# Side chains at the interface with an Arm DNA-binding domain

The target is an Arm DNA-binding domain-containing protein from Bacteroidota: MKTQNCTFGVIFYLKKQKTTAQGTAPIYARVTVNGKRTEISVKRSVAVLGWDAKKGLAKGSREETAELNRFLARFKAKIIDAYQELVLSGNTVDGAVIRERVTGSAQSGRTLGSLELQLKSGDFLCC

The starting design is a 74-residue minibinder: QQQLQQQFQQMQQIYYNHLQNLQQLKQMFKEQQKDDNGDGSKEDLKEYQEELQIMEAYYERTKKLYEELKKALA

A model of the two together, with the target as the first chain:
């Protein structure tokens, strides 16, 4: 019996090759769909020494760290939601489509699975 | 039947990714409460509570869909 390899993963990491003289590096998301990796810029940076690579988040509880980690949690949720929408619509899932939906949703395009708007309007999710 | 089974496996991964994300945020909130106890950082805790509410909504939406697919395969 042939098993379908339907894998999906999201991790955050630092592009350490772009570390500044101040010791900060930019944060990227790596989205893996069926073994194929796509990178998405989070457009945030953090001190390399203040990064927990195992957990994929910033160390500590300082206000700046807490805000960054909340932002990362939201960013990850948007990625997962974009993947969910593609799966449910029966479309072929492509990391580039996910990247476009996550990075392009703030400009002028319609946002698939914009849960924040749904929560504000009081509408329940379709199921 | 194989398409539905594939969707179930994908939704299972989505479900656990949302759950893990939510649990991690809950842990950070608990740690923030300990570090800010007795301080005036109530605004930061409010930001966590609002973020938790959003993450819980993502989780609950996915949980509903996952449970529906589970029933369809039973």
């Amino acid at each position: 019996m042939k098993t379908q390899n339907c894998t999906f993963g999201v991790i955050f990491y630092l592009k350490k090759q772009k570390t500044t003289a101040q010791g900060t590096a930019p944060i990227y998301a790596r989205v893996t769909v069926n073994g194929k990796r796509t990178e998405i810029s989070v457009k945030r940076s953090v001190a390399v020494l203040g990064w927990d690579a195992k957990k994929g988040l910033a160390k500590g509880s300082r206000e700046e760290t807490a805000e960054l980690n909340r932002f990362l949690a939201r960013f990850k949720a948007k990625i997962i939601d974009a993947y969910q929408e593609l799966v449910l619509s029966g479309n072929t899932v492509d990391g580039a489509v996910i990247r476009e939906r996550v990075t392009g949703s703030a400009q002028s395009g319609r946002t698939l699975g914009s849960l924040e708007l749904q929560l504000k309007s009081g509408d329940f999710l379709c199921c | 039947q194989q398409q539905l089974q594939q969707q179930f496996q994908q939704m299972q991964q989505i479900y656990y990714n949302h759950l893990q994300n939510l649990q991690q945020l809950k842990q950070m909130f608990k740690e923030q409460q300990k570090d800010d106890n007795g301080d005036g950082s109530k605004e930061d805790l409010k930001e966590y509570q609002e973020e938790l509410q959003i993450m819980e909504a993502y989780y609950e939406r996915t949980k509903k869909l996952y449970e529906e697919l589970k029933k369809a395969l039973a």

The site centres on a helical stretch of the target from Glu63 to Leu88, flanked by Cys6 to Phe8, a loop bearing Lys55, Leu57 and Ser61, and a helix around Leu119. The binder meets it with helices 1 and 2. All structures and effects on binding here are computed, not measured.

## Along helix 2

Step 1 is Y58V. The binder's Tyr58 rests against target Ala77, Asp81 and Leu115. How does the substitution affect the bound state?

Prediction: The bound state is greatly destabilised. No reliable binding arrangement emerges. Valine is probably too short to fill the ring's space.

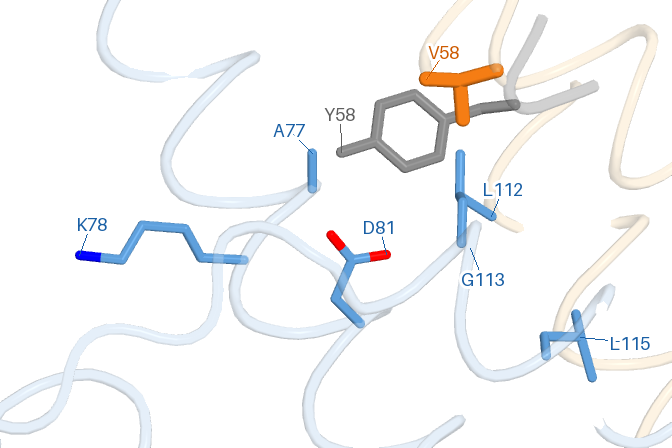
Y58V near target Ala77, Asp81 and Leu115, with the old side chain gray, the new one orange and target residues blue. Each close-up shows one of several predicted models, with close polar atoms joined by dashes; the discussion ignores those that don't recur across predictions.

Step 2, Y58E, replaces the same ring with an acid. Does the variant hold onto the target as well as before?

Prediction: No, it holds on far less well. Glu58 touches target Leu112 but lies near the like-charged Asp81, and the binder's Met11, Ile14 and His18 lose contacts. Repulsion probably compounds the loss of the ring.

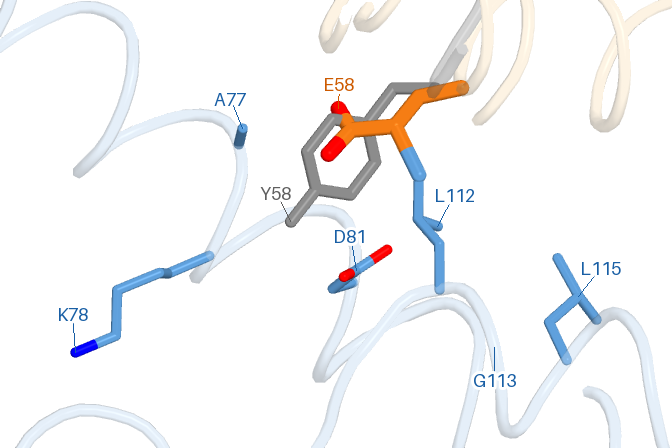
Y58E with target Ala77, Asp81, Leu112 and Leu115.

Step 3 is Y48F. The binder's Tyr48 lies against target Ala66 and Arg70. Is this a gain-of-affinity substitution?

Prediction: No, affinity is about the same. Phe48 keeps both contacts, so the hydroxyl seems dispensable, although binder Ile14 loses touch with target Ile80.

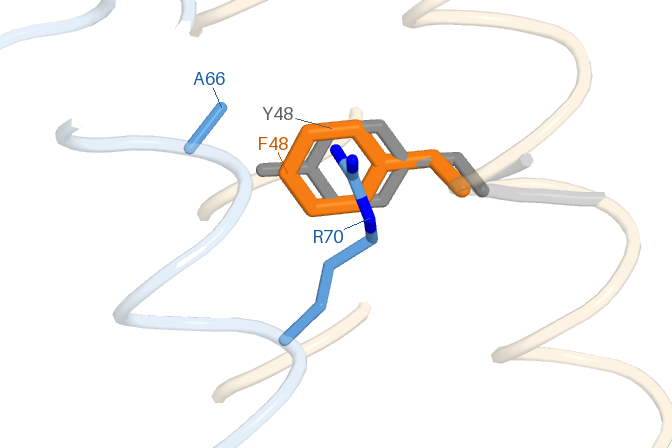
Y48F with target Ala66 and Arg70.

Step 4 is D44T. The binder's Asp44 forms a salt bridge with target Arg70 but sits near the like-charged Glu63. Does the variant lose or gain affinity?

Prediction: It loses a great deal, and its placement on the target becomes uncertain. Threonine branches close to the backbone, which may suit this helical position poorly.

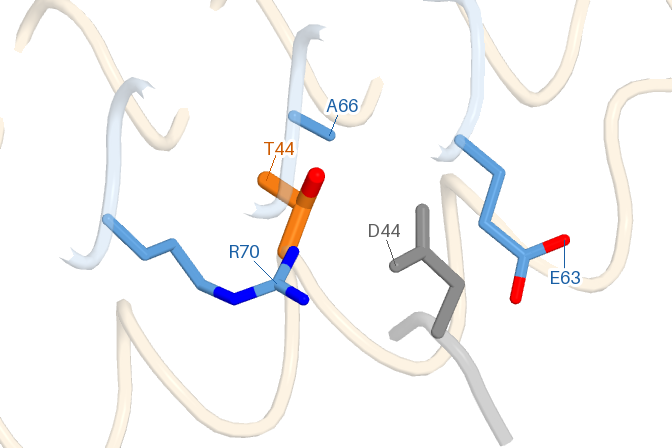
D44T laid onto the earlier design's pose, with target Glu63, Ala66 and Arg70.

Step 5 is K64Y. The binder's Lys64 has no consistent contact with the target. How does the variant bind compared with the running best?

Prediction: It binds much more weakly. Tyr64 finds no partner either, and binder Ile14 loses its contact with target Ile80. The contacts do not explain so large a drop.

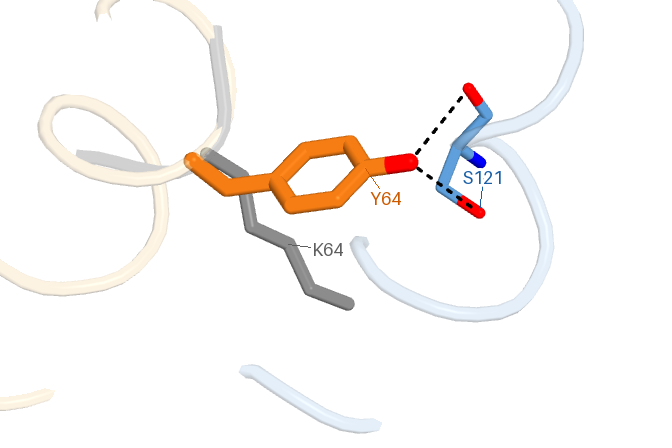
K64Y near target Ser121, with the old binder laid onto the new pose.

Step 6 is E68Q. The binder's Glu68 also lacks a lasting target contact. What happens to the bound state?

Prediction: It is essentially unaltered. Gln68 likewise stays clear of the target, so the charge here probably matters little.

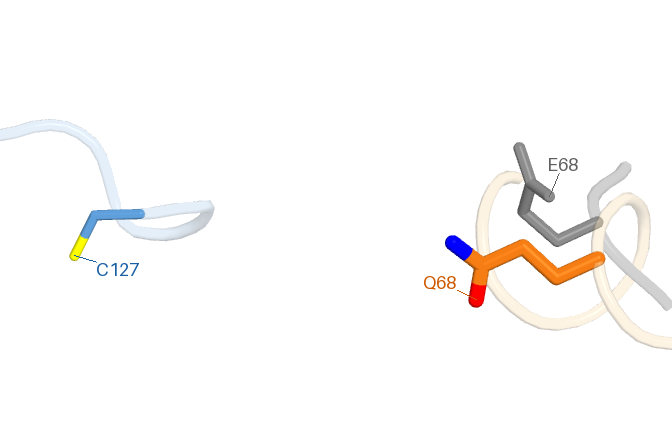
E68Q with target Cys127.

Step 7 is E47Y. The binder's Glu47 leans against target Arg70. Does the variant keep its hold?

Prediction: No, it holds on far less well, with no dependable bound arrangement. A bulky, rigid ring may be hard to accommodate where a flexible chain lay.

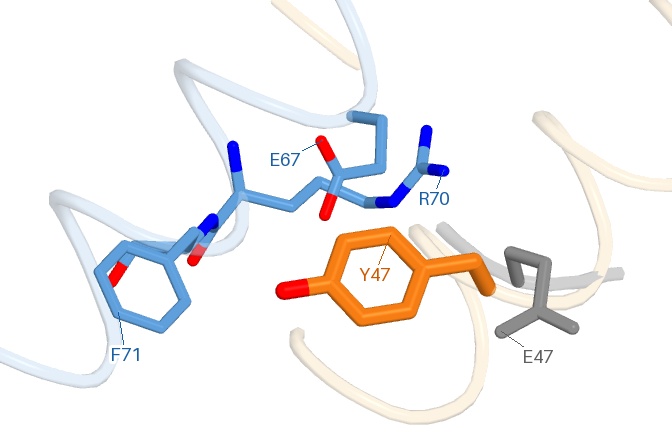
E47Y laid onto the earlier design's pose, with target Glu67, Arg70 and Phe71.

## Around the target's Asp81 and Leu88

Step 8 is L65I. The binder's Leu65 only grazes target Gln84 and Leu88. Does affinity rise?

Prediction: Yes, affinity improves. Ile65 settles against Leu88, suggesting that its differently branched shape fits this hydrophobic spot better. L65I is carried forward into the running best.

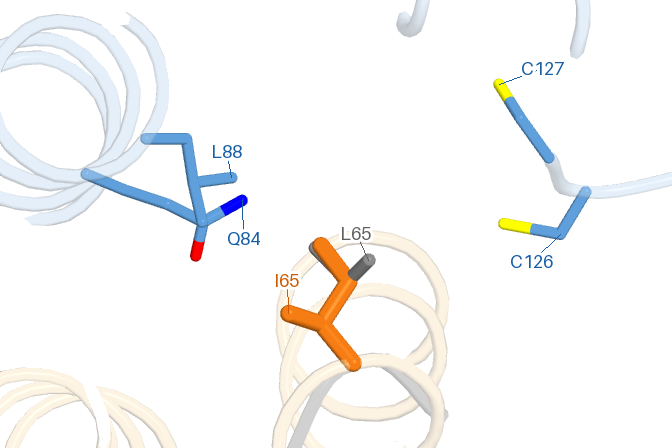
L65I with target Gln84 and Leu88.

Step 9 is R61I. The binder's Arg61 forms a salt bridge with target Asp81. Is affinity lost or gained relative to the running best?

Prediction: Much is lost. Ile61 touches target Leu119, and the binder shifts, gaining contacts at Gln32, Asp35 and Asp44 but losing them at Gln7, Met11 and His18. The salt bridge probably helps hold the binder in register.

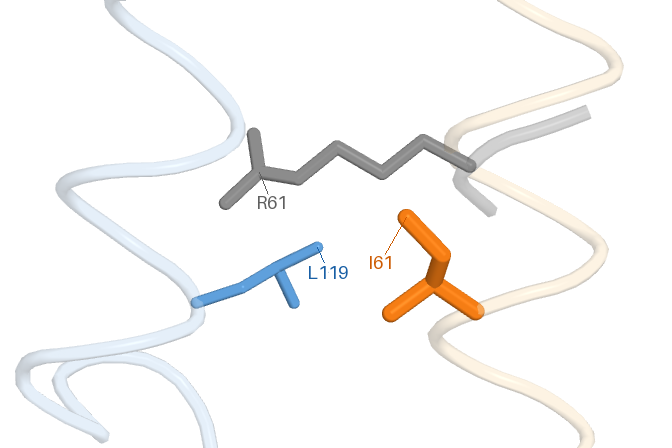
R61I near target Leu119, with the old binder laid onto the new pose.

Step 10, Y58K, puts a positive charge in place of the binder ring that touches target Ala77, Asp81 and Leu115. How tightly does this variant bind?

Prediction: It binds far more weakly than the running best. Lys58 touches Ala77 and pairs with Asp81, but the binder's Arg61 loses its own bridge to Asp81, and its Ile54 loses contacts. Lysine may simply displace arginine. Like valine and glutamate, it lacks the broad ring this position seems to need.

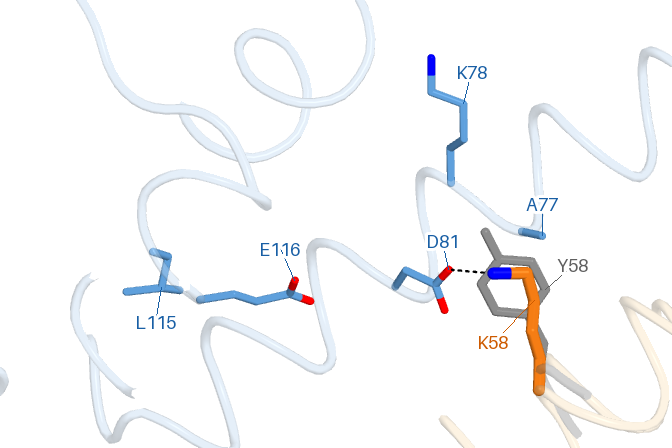
Y58K with target Ala77, Asp81 and Leu115.

## Helix 1 and the edges of the interface

Step 11 is N21W. The binder's Asn21 hydrogen-bonds to the backbone of target Ala73 and nestles against that residue and Lys76. How is the bound state affected?

Prediction: It is strongly destabilised, and the binder cannot be placed with confidence. Tryptophan is probably too large for this close approach and unable to reproduce the hydrogen bond.

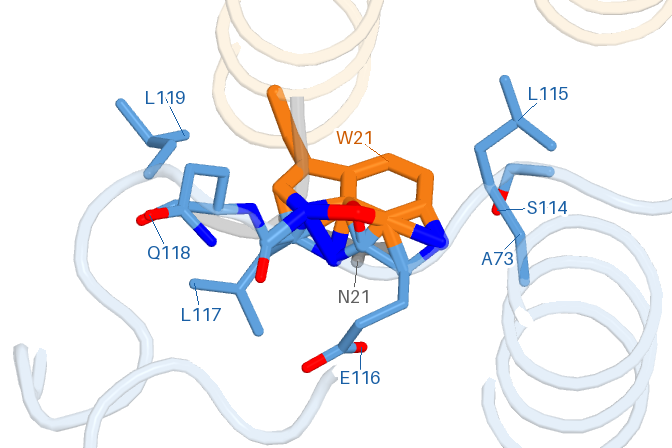
N21W with target Ala73 and Ser114 to Leu119.

Step 12 is Q32F. The binder's Gln32 hydrogen-bonds to the backbone of target Ser61. Does the variant hold on as well as before?

Prediction: Yes, about as well. Phe32 and binder Asp35 both rest against Ser61, while binder Ile54 loses touch with target Leu119. The new packing may offset the lost hydrogen bond.

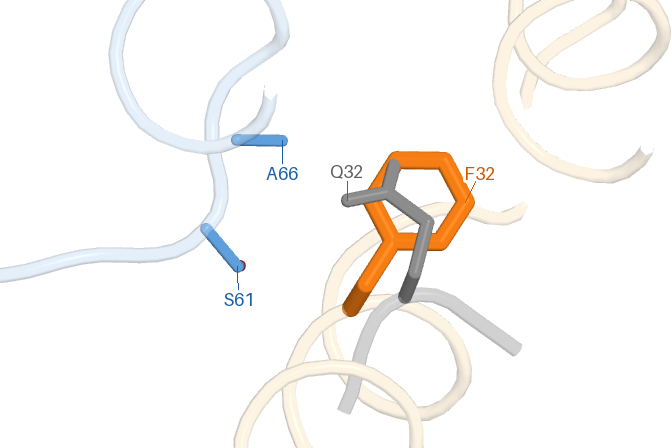
Q32F with target Ser61 and Ala66.

Step 13 is K64I. In the running best, the binder's Lys64 just brushes target Cys127. Is this a gain-of-affinity substitution?

Prediction: No, it reduces affinity. Ile64 makes no lasting target contact, and the binder's Gln7 and Gln32 lose hydrogen bonds to the target backbone. As with tyrosine, the cause is unclear, though a largely exposed position may prefer a charged side chain.

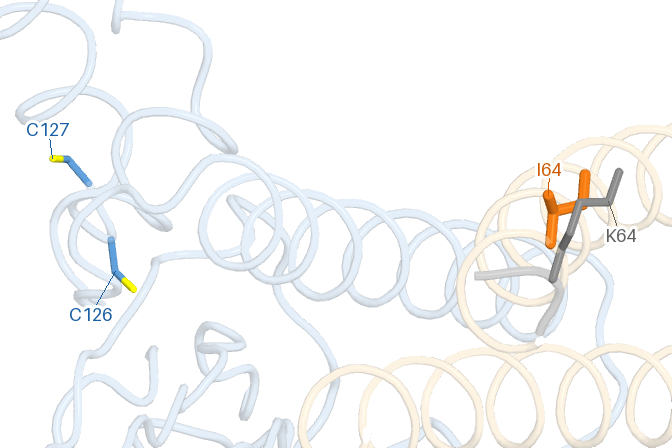
K64I with target Cys126 and Cys127.

Step 14, E47K, reverses the charge of the binder residue leaning on target Arg70. Does the variant lose or gain affinity?

Prediction: Neither to any clear extent. Lys47 still lies along Arg70 despite their like charges, and binder Arg61 takes over from Ile54 in touching target Leu119. Together with E47Y, this suggests that a slender, flexible shape matters more than charge here.

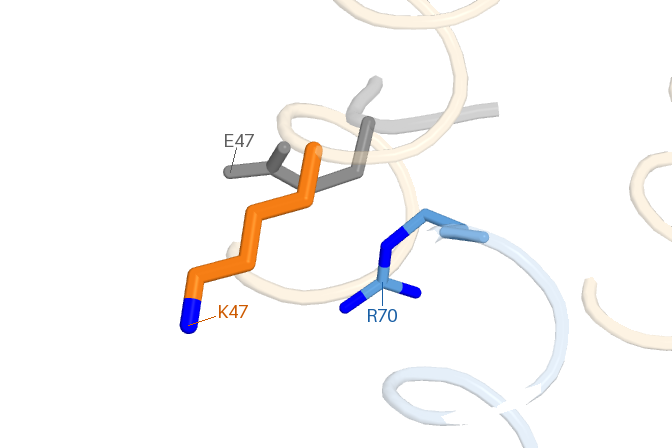
E47K with target Arg70.

Step 15 is Q10M. The binder's Gln10 touches target Cys6 and Val87. How does the variant's binding compare with the running best?

Prediction: It binds about equally well. Met10 keeps the Val87 contact but not the one with Cys6, so the more hydrophobic chain appears to bring no net benefit.

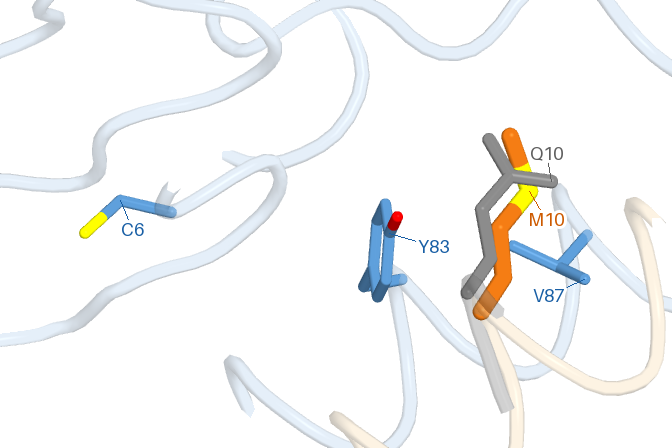
Q10M with target Cys6, Tyr83 and Val87.

Step 16 is D44S. In the running best, the binder's Asp44 remains near target Glu63 but no longer shows a salt bridge to Arg70. What is the impact on the bound state?

Prediction: The bound state is stabilised, and D44S is carried forward. Ser44 hydrogen-bonds to Glu63, apparently turning repulsion into attraction. Threonine also removed the charge yet fared far worse, so serine's small, unbranched shape may matter, although threonine was tried before L65I was in place.

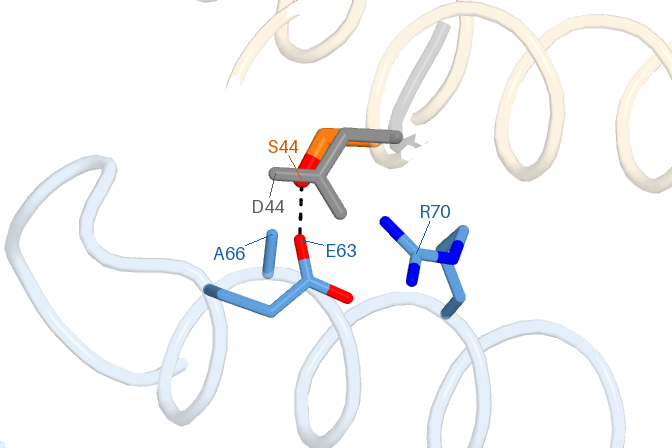
D44S with target Glu63, Ala66 and Arg70.

## The whole interface

The best design overall carries D44S/L65I and is predicted to bind better than the starting design, with a confidently modelled interface: QQQLQQQFQQMQQIYYNHLQNLQQLKQMFKEQQKDDNGDGSKESLKEYQEELQIMEAYYERTKKIYEELKKALA

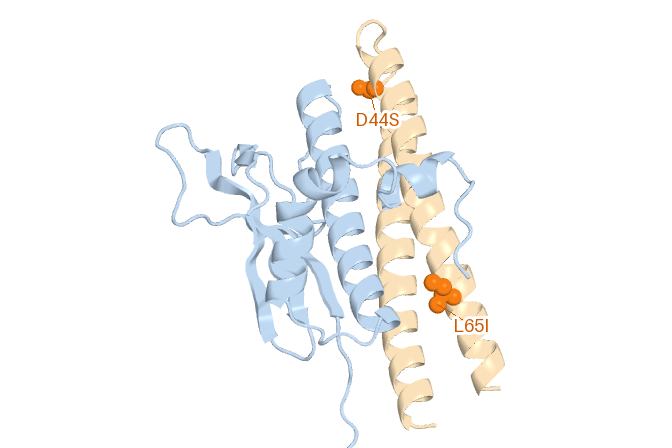
The final complex, with the target pale blue, the binder pale orange and the side chains that differ from the start as orange spheres.

The predictions favor a binder that keeps Tyr58 against target Ala77 and Asp81, Arg61 paired with Asp81, and compact, polar Asn21 at the backbone of Ala73. They also favor isoleucine at binder position 65 against target Leu88, and serine at 44 as a hydrogen-bond donor to target Glu63. The binder's Gln13, Ile14, His18, Glu51 and Met55 contribute further modelled contacts but were never varied.

There is more latitude at binder positions 10, 32 and 68, while 48 accepts either tyrosine or phenylalanine and 47 a flexible chain of either charge. The predictions argue against valine or a charged residue at 58, isoleucine at 61, bulky rings at 21 or 47, threonine at 44, and tyrosine or isoleucine in place of Lys64.